# Refining a minibinder against D-alanine–D-alanine ligase

Target ligase sequence: MEPRESGKQRVAVLFGGQSTEHEVSLRSSMNVIRAIDRQKYDLTLIGVDKHGRWTLCDEQDYLLNADNPAAIRLAPARCYLAVVPGQSGAQLIDAANGQPFPSIDVAFSVLHGASGEDGSVQGLLRVLNIPYAGPDVLGSAVCMDKDMTKRVLRDAGVPVTPSVTLLRTGDAAPDVDAIIGQLGLPLFIKPASQGSSVGVSKVTDRAGFAAALALAFRYDAKVLVEQGISGREIETAVLGNDSPEVSVCGEILANDEFYAYDTKYLKGAQAGLVIPAALPAPIADALRQMAREAYLALGCSVMARVDFFLTDQGQILLNEVNTLPGFTSISMYPKLWEASGLDYPALVDRLIVLARASARQNAEIR

Starting binder sequence: MYIVLVRPENSSKWRMAAVKTREDAEEFIRENPGESYVYNVSDPDEYRELIEKLAELFGLRGEEAVEVIFDLFFRLKSR

Here is the predicted structure of the unmutated complex.
Amino acid sequence: MEPRESGKQRVAVLFGGQSTEHEVSLRSSMNVIRAIDRQKYDLTLIGVDKHGRWTLCDEQDYLLNADNPAAIRLAPARCYLAVVPGQSGAQLIDAANGQPFPSIDVAFSVLHGASGEDGSVQGLLRVLNIPYAGPDVLGSAVCMDKDMTKRVLRDAGVPVTPSVTLLRTGDAAPDVDAIIGQLGLPLFIKPASQGSSVGVSKVTDRAGFAAALALAFRYDAKVLVEQGISGREIETAVLGNDSPEVSVCGEILANDEFYAYDTKYLKGAQAGLVIPAALPAPIADALRQMAREAYLALGCSVMARVDFFLTDQGQILLNEVNTLPGFTSISMYPKLWEASGLDYPALVDRLIVLARASARQNAEIR
Amino acid sequence: MYIVLVRPENSSKWRMAAVKTREDAEEFIRENPGESYVYNVSDPDEYRELIEKLAELFGLRGEEAVEVIFDLFFRLKSR
Repeated sequence: MEPRESGKQRVAVLFGGQSTEHEVSLRSSMNVIRAIDRQKYDLTLIGVDKHGRWTLCDEQDYLLNADNPAAIRLAPARCYLAVVPGQSGAQLIDAANGQPFPSIDVAFSVLHGASGEDGSVQGLLRVLNIPYAGPDVLGSAVCMDKDMTKRVLRDAGVPVTPSVTLLRTGDAAPDVDAIIGQLGLPLFIKPASQGSSVGVSKVTDRAGFAAALALAFRYDAKVLVEQGISGREIETAVLGNDSPEVSVCGEILANDEFYAYDTKYLKGAQAGLVIPAALPAPIADALRQMAREAYLALGCSVMARVDFFLTDQGQILLNEVNTLPGFTSISMYPKLWEASGLDYPALVDRLIVLARASARQNAEIR
Repeated sequence: MYIVLVRPENSSKWRMAAVKTREDAEEFIRENPGESYVYNVSDPDEYRELIEKLAELFGLRGEEAVEVIFDLFFRLKSR
């Protein structure tokens, strides 16, 4: 890597994007930017608009209406960016006049959703020789595809929710009765590579199967039919490369219901979250160990959130792995680390350090 | 985009939801009979009233209330 003129490492923060999570990404960027240690780092702010254009942003004025989720947006672009592959520095130029910008040493992305989590942005940054804070191309892509996640985890001996994968190919109809016989009812039918609730339907009887399948196929040509699991939703945060750390466990109380607040004790309450989750120590330890095993088996690095079902019978089943979890100050991933003794600024710094360490290790192998 | 607050009958706890339409808010209220408030987040006056109500009911300061509202809408868009 070429040395920087200022002596500080330069962090690019990427936010916004084309996905339906654009506004939350903009809000998360405020929290990340505020938390970055400016004695250690200089920043380049890259706002990605709803058309996918990369714009250079100024920290003082890049957001309009930042306190309202219905109104928050990027300020008008000052400059559109273009990328120059194959250089170890000056990876970004002004699209209008070709003037280069300072070299980027590491990228911290809060671009949630499809192109930000599926390996696409990771691949672009890799081609640009920019380390980034999160799993690389393969880890991101495998974790985004629920079918591929389950295939890798089954091979590694990690228990996952039972499922059947269906492809929208030709005119072949699935054997619905065979699937119900195999998995029972209720079922969840979901797109393979979408966010946790997009295109998801609960199927309680045979009659509902076809409509649920048709809905899921609108979002992905690959669909999973999963066994309905009765139990608790537990989440853990993982941080690290070869020797990852795992946070305390947290619990999601109601995805279909918004949480209840106790007016007397609200200051400690979270919206539908219980941290630490109320679990016997052996169960919490098993969840944390399984999270570590899954993280490594899936080729993750830097960070991931691992989501589980804990059944009424005490069985732990891995549900999914999220390689770019929410990063608002009250999102589960940062809250899990806060409850584990790592505050938000320290978490952000740790992620930047891990991103650079991962890139150095990969360069040494070559 | 709307926030609905409901305290069901015989409960000391409030439930909050982010919904896309006023019709969805009315359905949430029908499913949770009790004391209720509905706020259109796109209306600046209603949004200010929402922030004040969250402070009144839950002791949330302005920024804390904003973060809760963003989290609710993140959940709505993730669903």

The site combined hydrophobic target residues, including Val24, Pro69, Leu266 and Ile330, with charged ones such as Glu23, Arg27 and Arg34. The 79-residue binder met it mainly through its third helix.

All structures and binding outcomes here were computed, not measured. Each step mutated the baseline, meaning the best design up to that point.

## Step 1: Val66Ile

Binder Val66, in the third helix, rested against target Asp67. Under Val66Ile, the interface was predicted to become stronger, and this became the baseline.

Isoleucine kept that contact, while the binder shifted and its Phe73 reached target Ala70. The extra carbon may have improved the fit.

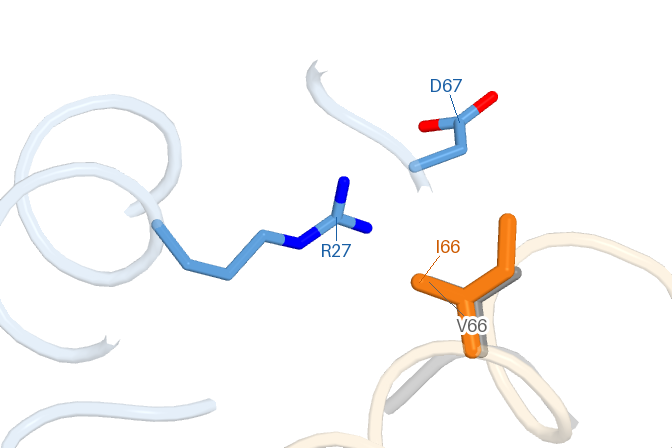
Val66Ile beside target Arg27 and Asp67, with the old side chain gray, the new one orange and target residues blue. These views use one predicted model apiece and draw its polar contacts as dashes; the text follows the consensus of the predictions, so the two can differ.

## Step 2: Met16Leu and Leu60Asp

Met16, in the binder's second strand, grazed target Phe258, and binder loop residue Leu60 had no stable partner. The expected effect on affinity was detrimental, so the baseline stood.

Neither replacement made a lasting contact. The binder moved and lost hydrogen bonds to target Asn68 and Ser329, a plausible cost that could not be assigned to either mutation.

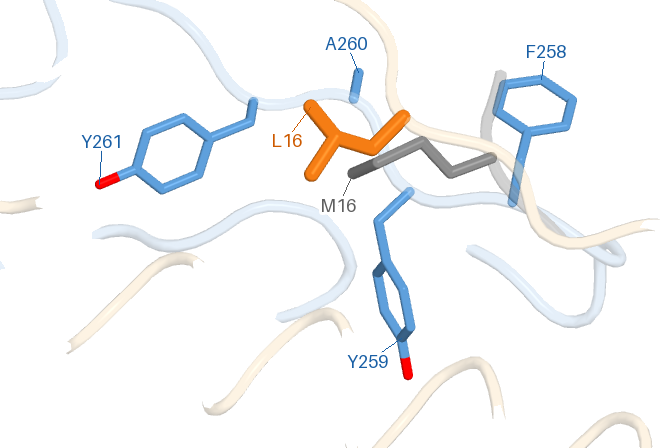
Met16Leu with target Phe258, Tyr259 and Tyr261.

## Step 3: Met16Ile, Ile66Pro, Glu67Arg and Phe70Tyr

Binder Met16 brushed target Phe258. In the third helix, Ile66 touched target Asp67, Glu67 hydrogen-bonded to target Ser329, and Phe70 lay against a target patch including Arg27, Pro69 and Ile72. Relative to the baseline, the set was predicted to strongly disfavor complex formation and was dropped.

No reliable bound arrangement emerged. Proline may have disrupted the helix, or arginine may have been repelled by target Arg27, but neither effect was isolated.

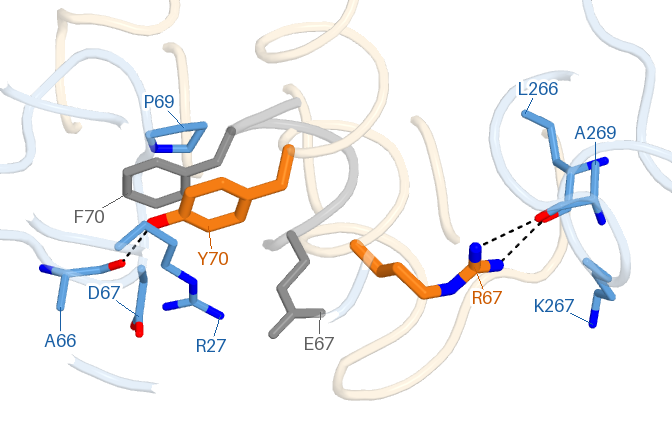
Phe70Tyr and Glu67Arg with target residues including Arg27, Pro69 and Leu266.

## Step 4: Arg75Gln and Ser78Gln

Near the end of the binder's third helix, Arg75 had no consistent contact, and Ser78 skimmed target Ser197 and Val198. The computed consequence was strengthened binding, and both mutations were kept.

In a shifted pose, Gln75 lightly touched target Leu266 and Ala269, and Gln78 brushed the target loops around Thr20 and Val198. Such faint contacts did not clearly explain the gain.

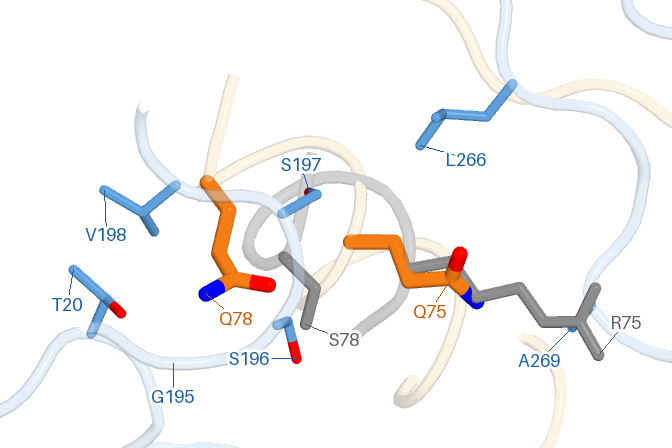
Arg75Gln and Ser78Gln with target Thr20, Val198, Leu266 and Ala269.

## Step 5: Phe28Val, Glu31Trp, Ser42Thr and Glu63Leu

In the binder's first helix, Phe28 leaned on target Tyr265, which binder Glu31 also grazed. Binder loop residue Ser42 brushed target Ala70, and third-helix Glu63 formed salt bridges with target Arg27 and Arg34. Versus the baseline, predicted binding was far weaker, and the set was discarded.

The binder could not be placed with confidence. Leucine cannot pair with arginine as glutamate does, making Glu63Leu a reasonable suspect, though the other mutations may have contributed.

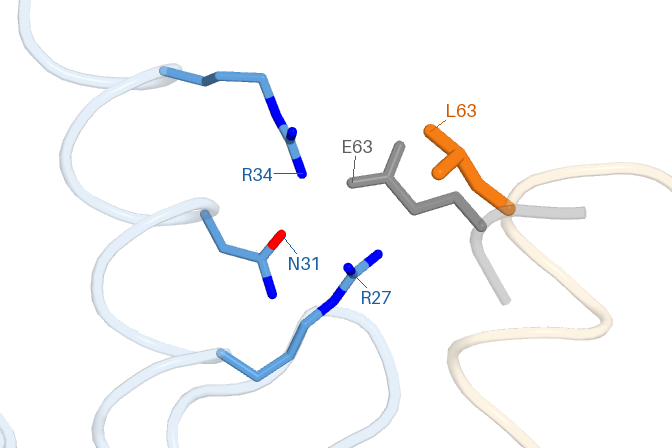
Glu63Leu with target Arg27, Asn31 and Arg34.

## Step 6: Phe74Leu

Phe74, in the binder's third helix, sat against target Glu21 and Val24. With this change, the binder's modelled hold became tighter, and Leu74 joined the baseline.

Leucine kept both partners, while binder Lys77 settled against target Thr20 and binder Asp71 gained a hydrogen bond to target Tyr259. A smaller hydrophobic side chain perhaps let the helix sit more comfortably.

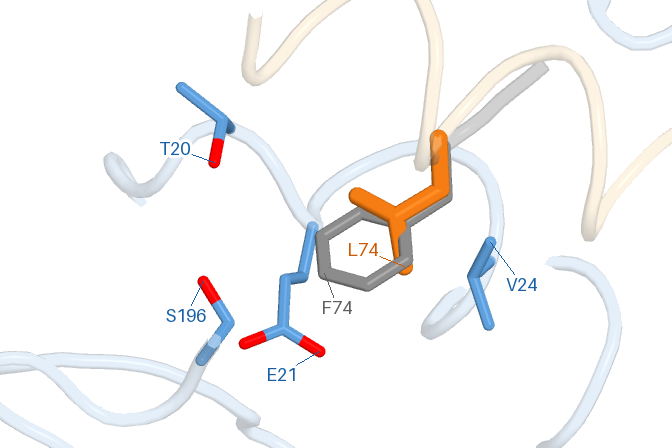
Phe74Leu with target Thr20, Glu21 and Val24.

## Step 7: Ser12Asp

Binder Ser12 lay in a loop, without persistent target contact. Under Ser12Asp, the predicted interface became neither stronger nor weaker, so serine stayed.

Aspartate found no partner either. The pose shifted and binder Asp71 lost its hydrogen bond to target Tyr259, suggesting that this bond mattered little.

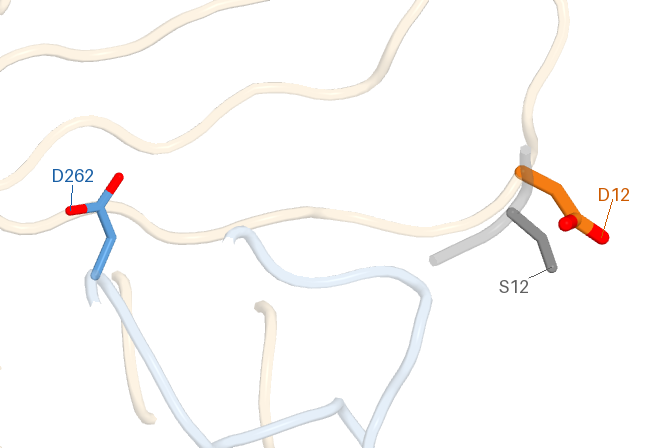
Ser12Asp with target Asp262.

## Step 8: Phe70Gln

From the third helix, binder Phe70 nestled among target Glu23, Val24, Arg27, Asp67, Asn68, Pro69 and Ile72. The expected effect of Phe70Gln on affinity was severely detrimental, and phenylalanine was retained.

There was no trustworthy pose to inspect. A flexible, polar glutamine probably could not replace the broad nonpolar ring spanning the target's helix and loop.

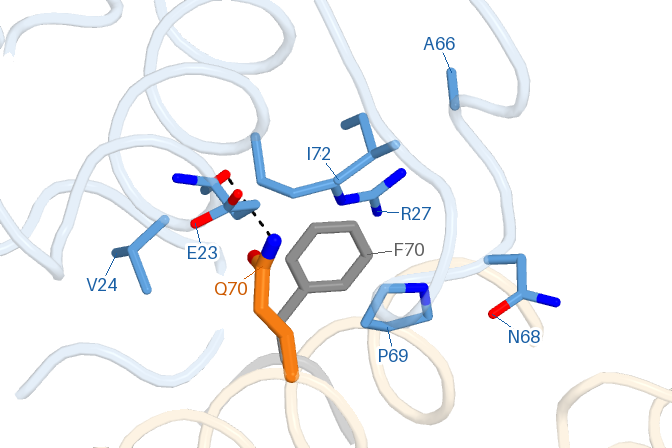
Phe70Gln with target Val24, Arg27, Pro69 and Ile72.

## Step 9: Asp71Tyr

Binder Asp71, also in the third helix, touched and hydrogen-bonded to target Tyr259. Relative to the baseline, Asp71Tyr seemed in the prediction to leave complex formation unaffected, and it was not adopted.

The binder shifted, and tyrosine only just reached target Ile330. One marginal interaction had apparently replaced another.

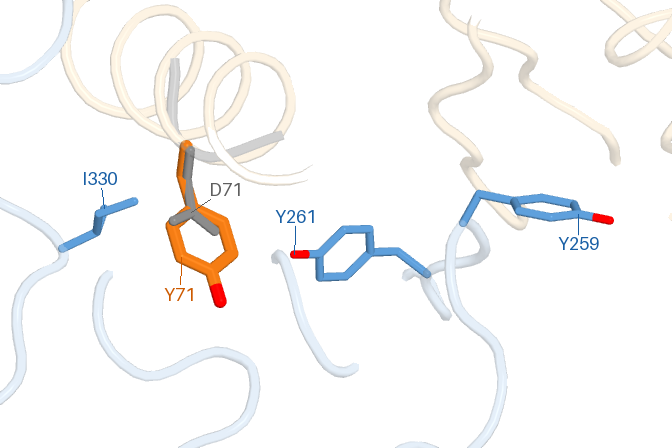
Asp71Tyr with target Tyr259, Tyr261 and Ile330.

## Step 10: Gln78Glu

At the end of that helix, binder Gln78 hydrogen-bonded to target Thr20 and lay against target Val198. The predicted consequence was preserved binding, leaving the baseline unchanged.

Glutamate, similar in shape, kept both contacts. Its negative charge lay near target Glu21, apparently at little net cost.

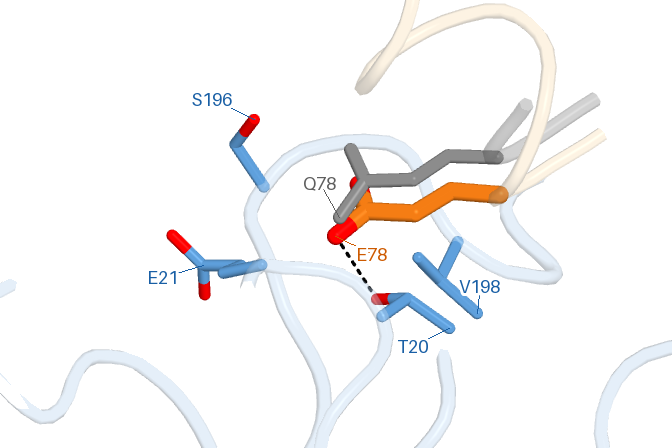
Gln78Glu with target Thr20, Glu21 and Val198.

## Step 11: Phe70Tyr

Binder Phe70 still occupied the patch around target Val24, Arg27 and Pro69. Against the baseline, Phe70Tyr gave weaker computed binding and was set aside.

Tyrosine kept most of the packing and hydrogen-bonded to the backbone of target Ala66. However, it lost target Asp67, and binder Gln78 lost target Thr20 and Val198. Accommodating the hydroxyl may have cost more than the new bond returned.

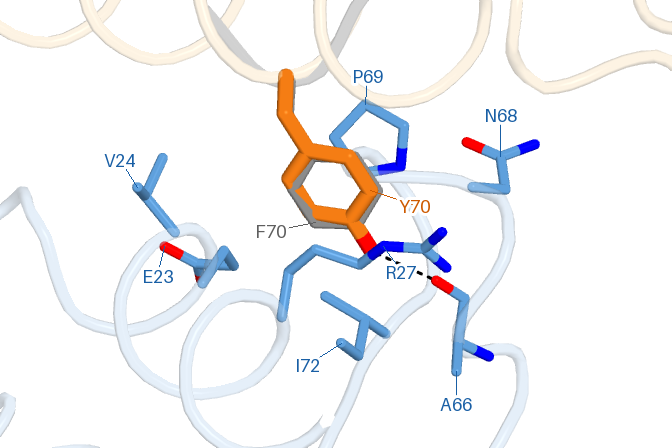
Phe70Tyr with target Arg27, Ala66 and Pro69.

## Step 12: Met16Ile, Glu67Asp, Asp71Tyr and Phe73His

Binder strand residue Met16 made a backbone hydrogen bond with target Tyr259 and touched target Tyr261. In the third helix, Glu67 hydrogen-bonded to target Asn31 and Ser329, Asp71 bonded to target Tyr259, and Phe73 contacted target Glu23, Pro69 and Ala70. These changes made the binder's predicted hold tighter, and all were carried forward.

In the shifted complex, Ile16 met target Leu266, and His73 retained target Pro69. Binder Asp67 formed a salt bridge with target Arg27 while still bonding to target Ser329. Tyr71 now lay against target Val24, Tyr265, Thr328 and Ile330. Because Asp71Tyr alone had been neutral, its fuller packing probably depended on the accompanying mutations.

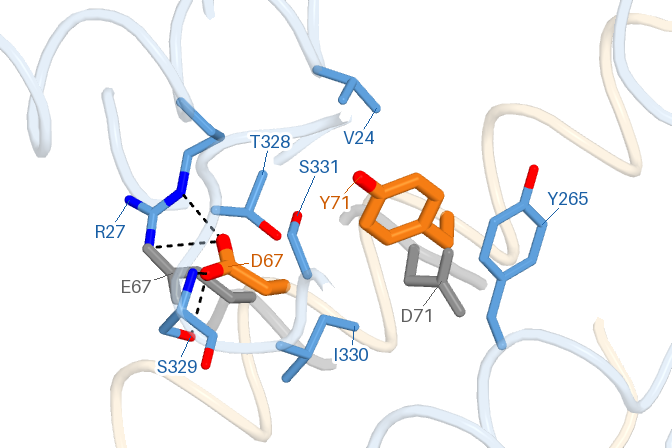
Glu67Asp and Asp71Tyr with target Arg27, Tyr265, Ser329 and Ile330.

## Step 13: Lys13Phe, Arg15Glu, Phe58Tyr and Phe70Leu

Binder loop residue Lys13 touched target Glu257, and strand residue Arg15 lay on target Tyr259. Second-helix Phe58 grazed target Gln270, while Phe70 filled its usual patch. Under these mutations, the modelled interface became much weaker, so none was kept.

Phe13 and Tyr58 had no stable partners, and Glu15 merely brushed target Lys267. Leu70 reached target Val24 but lost target Asp67, Asn68 and Ile72. Poorer coverage of that loop plausibly contributed, although the other losses could also have mattered.

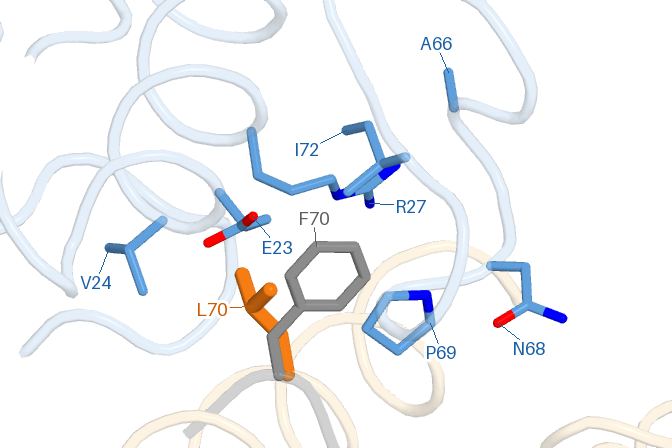
Phe70Leu with target Val24, Asn68, Pro69 and Ile72.

## Step 14: Asp67Gln

Binder Asp67, in the third helix, paired with target Arg27, hydrogen-bonded to target Ser329 and touched target Thr328 and Ile330. The predicted effect on affinity was strongly detrimental, and aspartate stayed.

Glutamine preserved the packing but lost the salt bridge and hydrogen bonds. Binder Glu63 switched from target Arg34 to target Arg27. Since glutamate had also bonded to Ser329, position 67 probably suited a carboxylate better than a neutral amide.

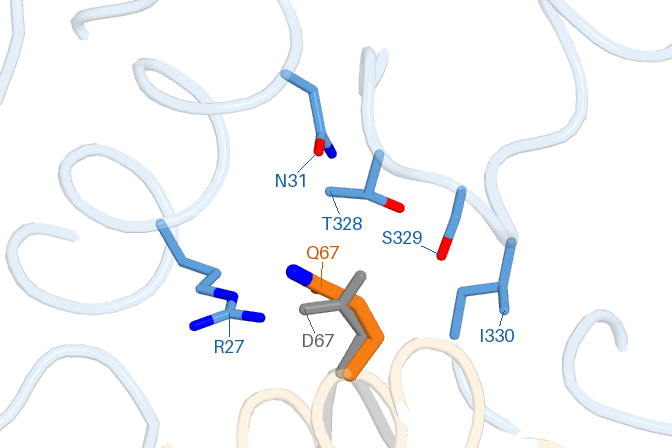
Binder Asp67Gln with target Arg27, Thr328, Ser329 and Ile330.

## The best design and its lessons

The best design came from step 12 and was predicted to bind far better than the start. It carried Met16Ile, Val66Ile, Glu67Asp, Asp71Tyr, Phe73His, Phe74Leu, Arg75Gln and Ser78Gln.

Final binder sequence: MYIVLVRPENSSKWRIAAVKTREDAEEFIRENPGESYVYNVSDPDEYRELIEKLAELFGLRGEEAIDVIFYLHLQLKQR

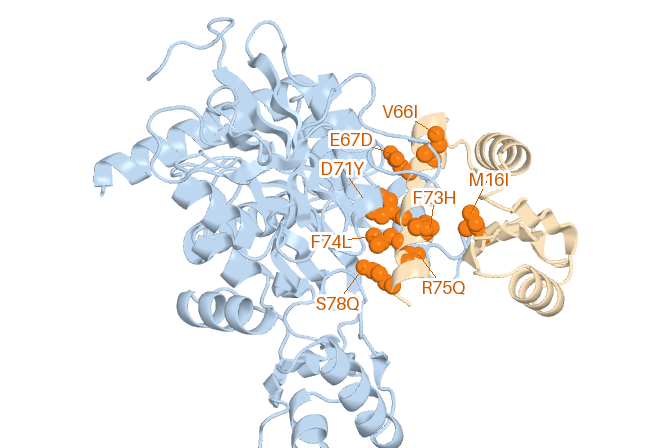
The final complex, with the target pale blue, the binder pale orange and side chains differing from the start as orange spheres.

The predictions favored an interface carried by the binder's third helix. The clearest preferences were Phe70, between target Arg27 and the Pro69 loop, and an acidic residue at 67, facing target Arg27 and Ser329. Isoleucine at binder position 66 and leucine at 74 each helped alone. Support for binder Glu63, Tyr71, Gln75 and Gln78 came only from combined mutations, and position 78 also tolerated glutamate.

The predictions argued against neutralizing binder position 67 or putting a polar group at 70, even tyrosine's hydroxyl. More tentatively, they discouraged proline at 66 and leucine at 63 or 70.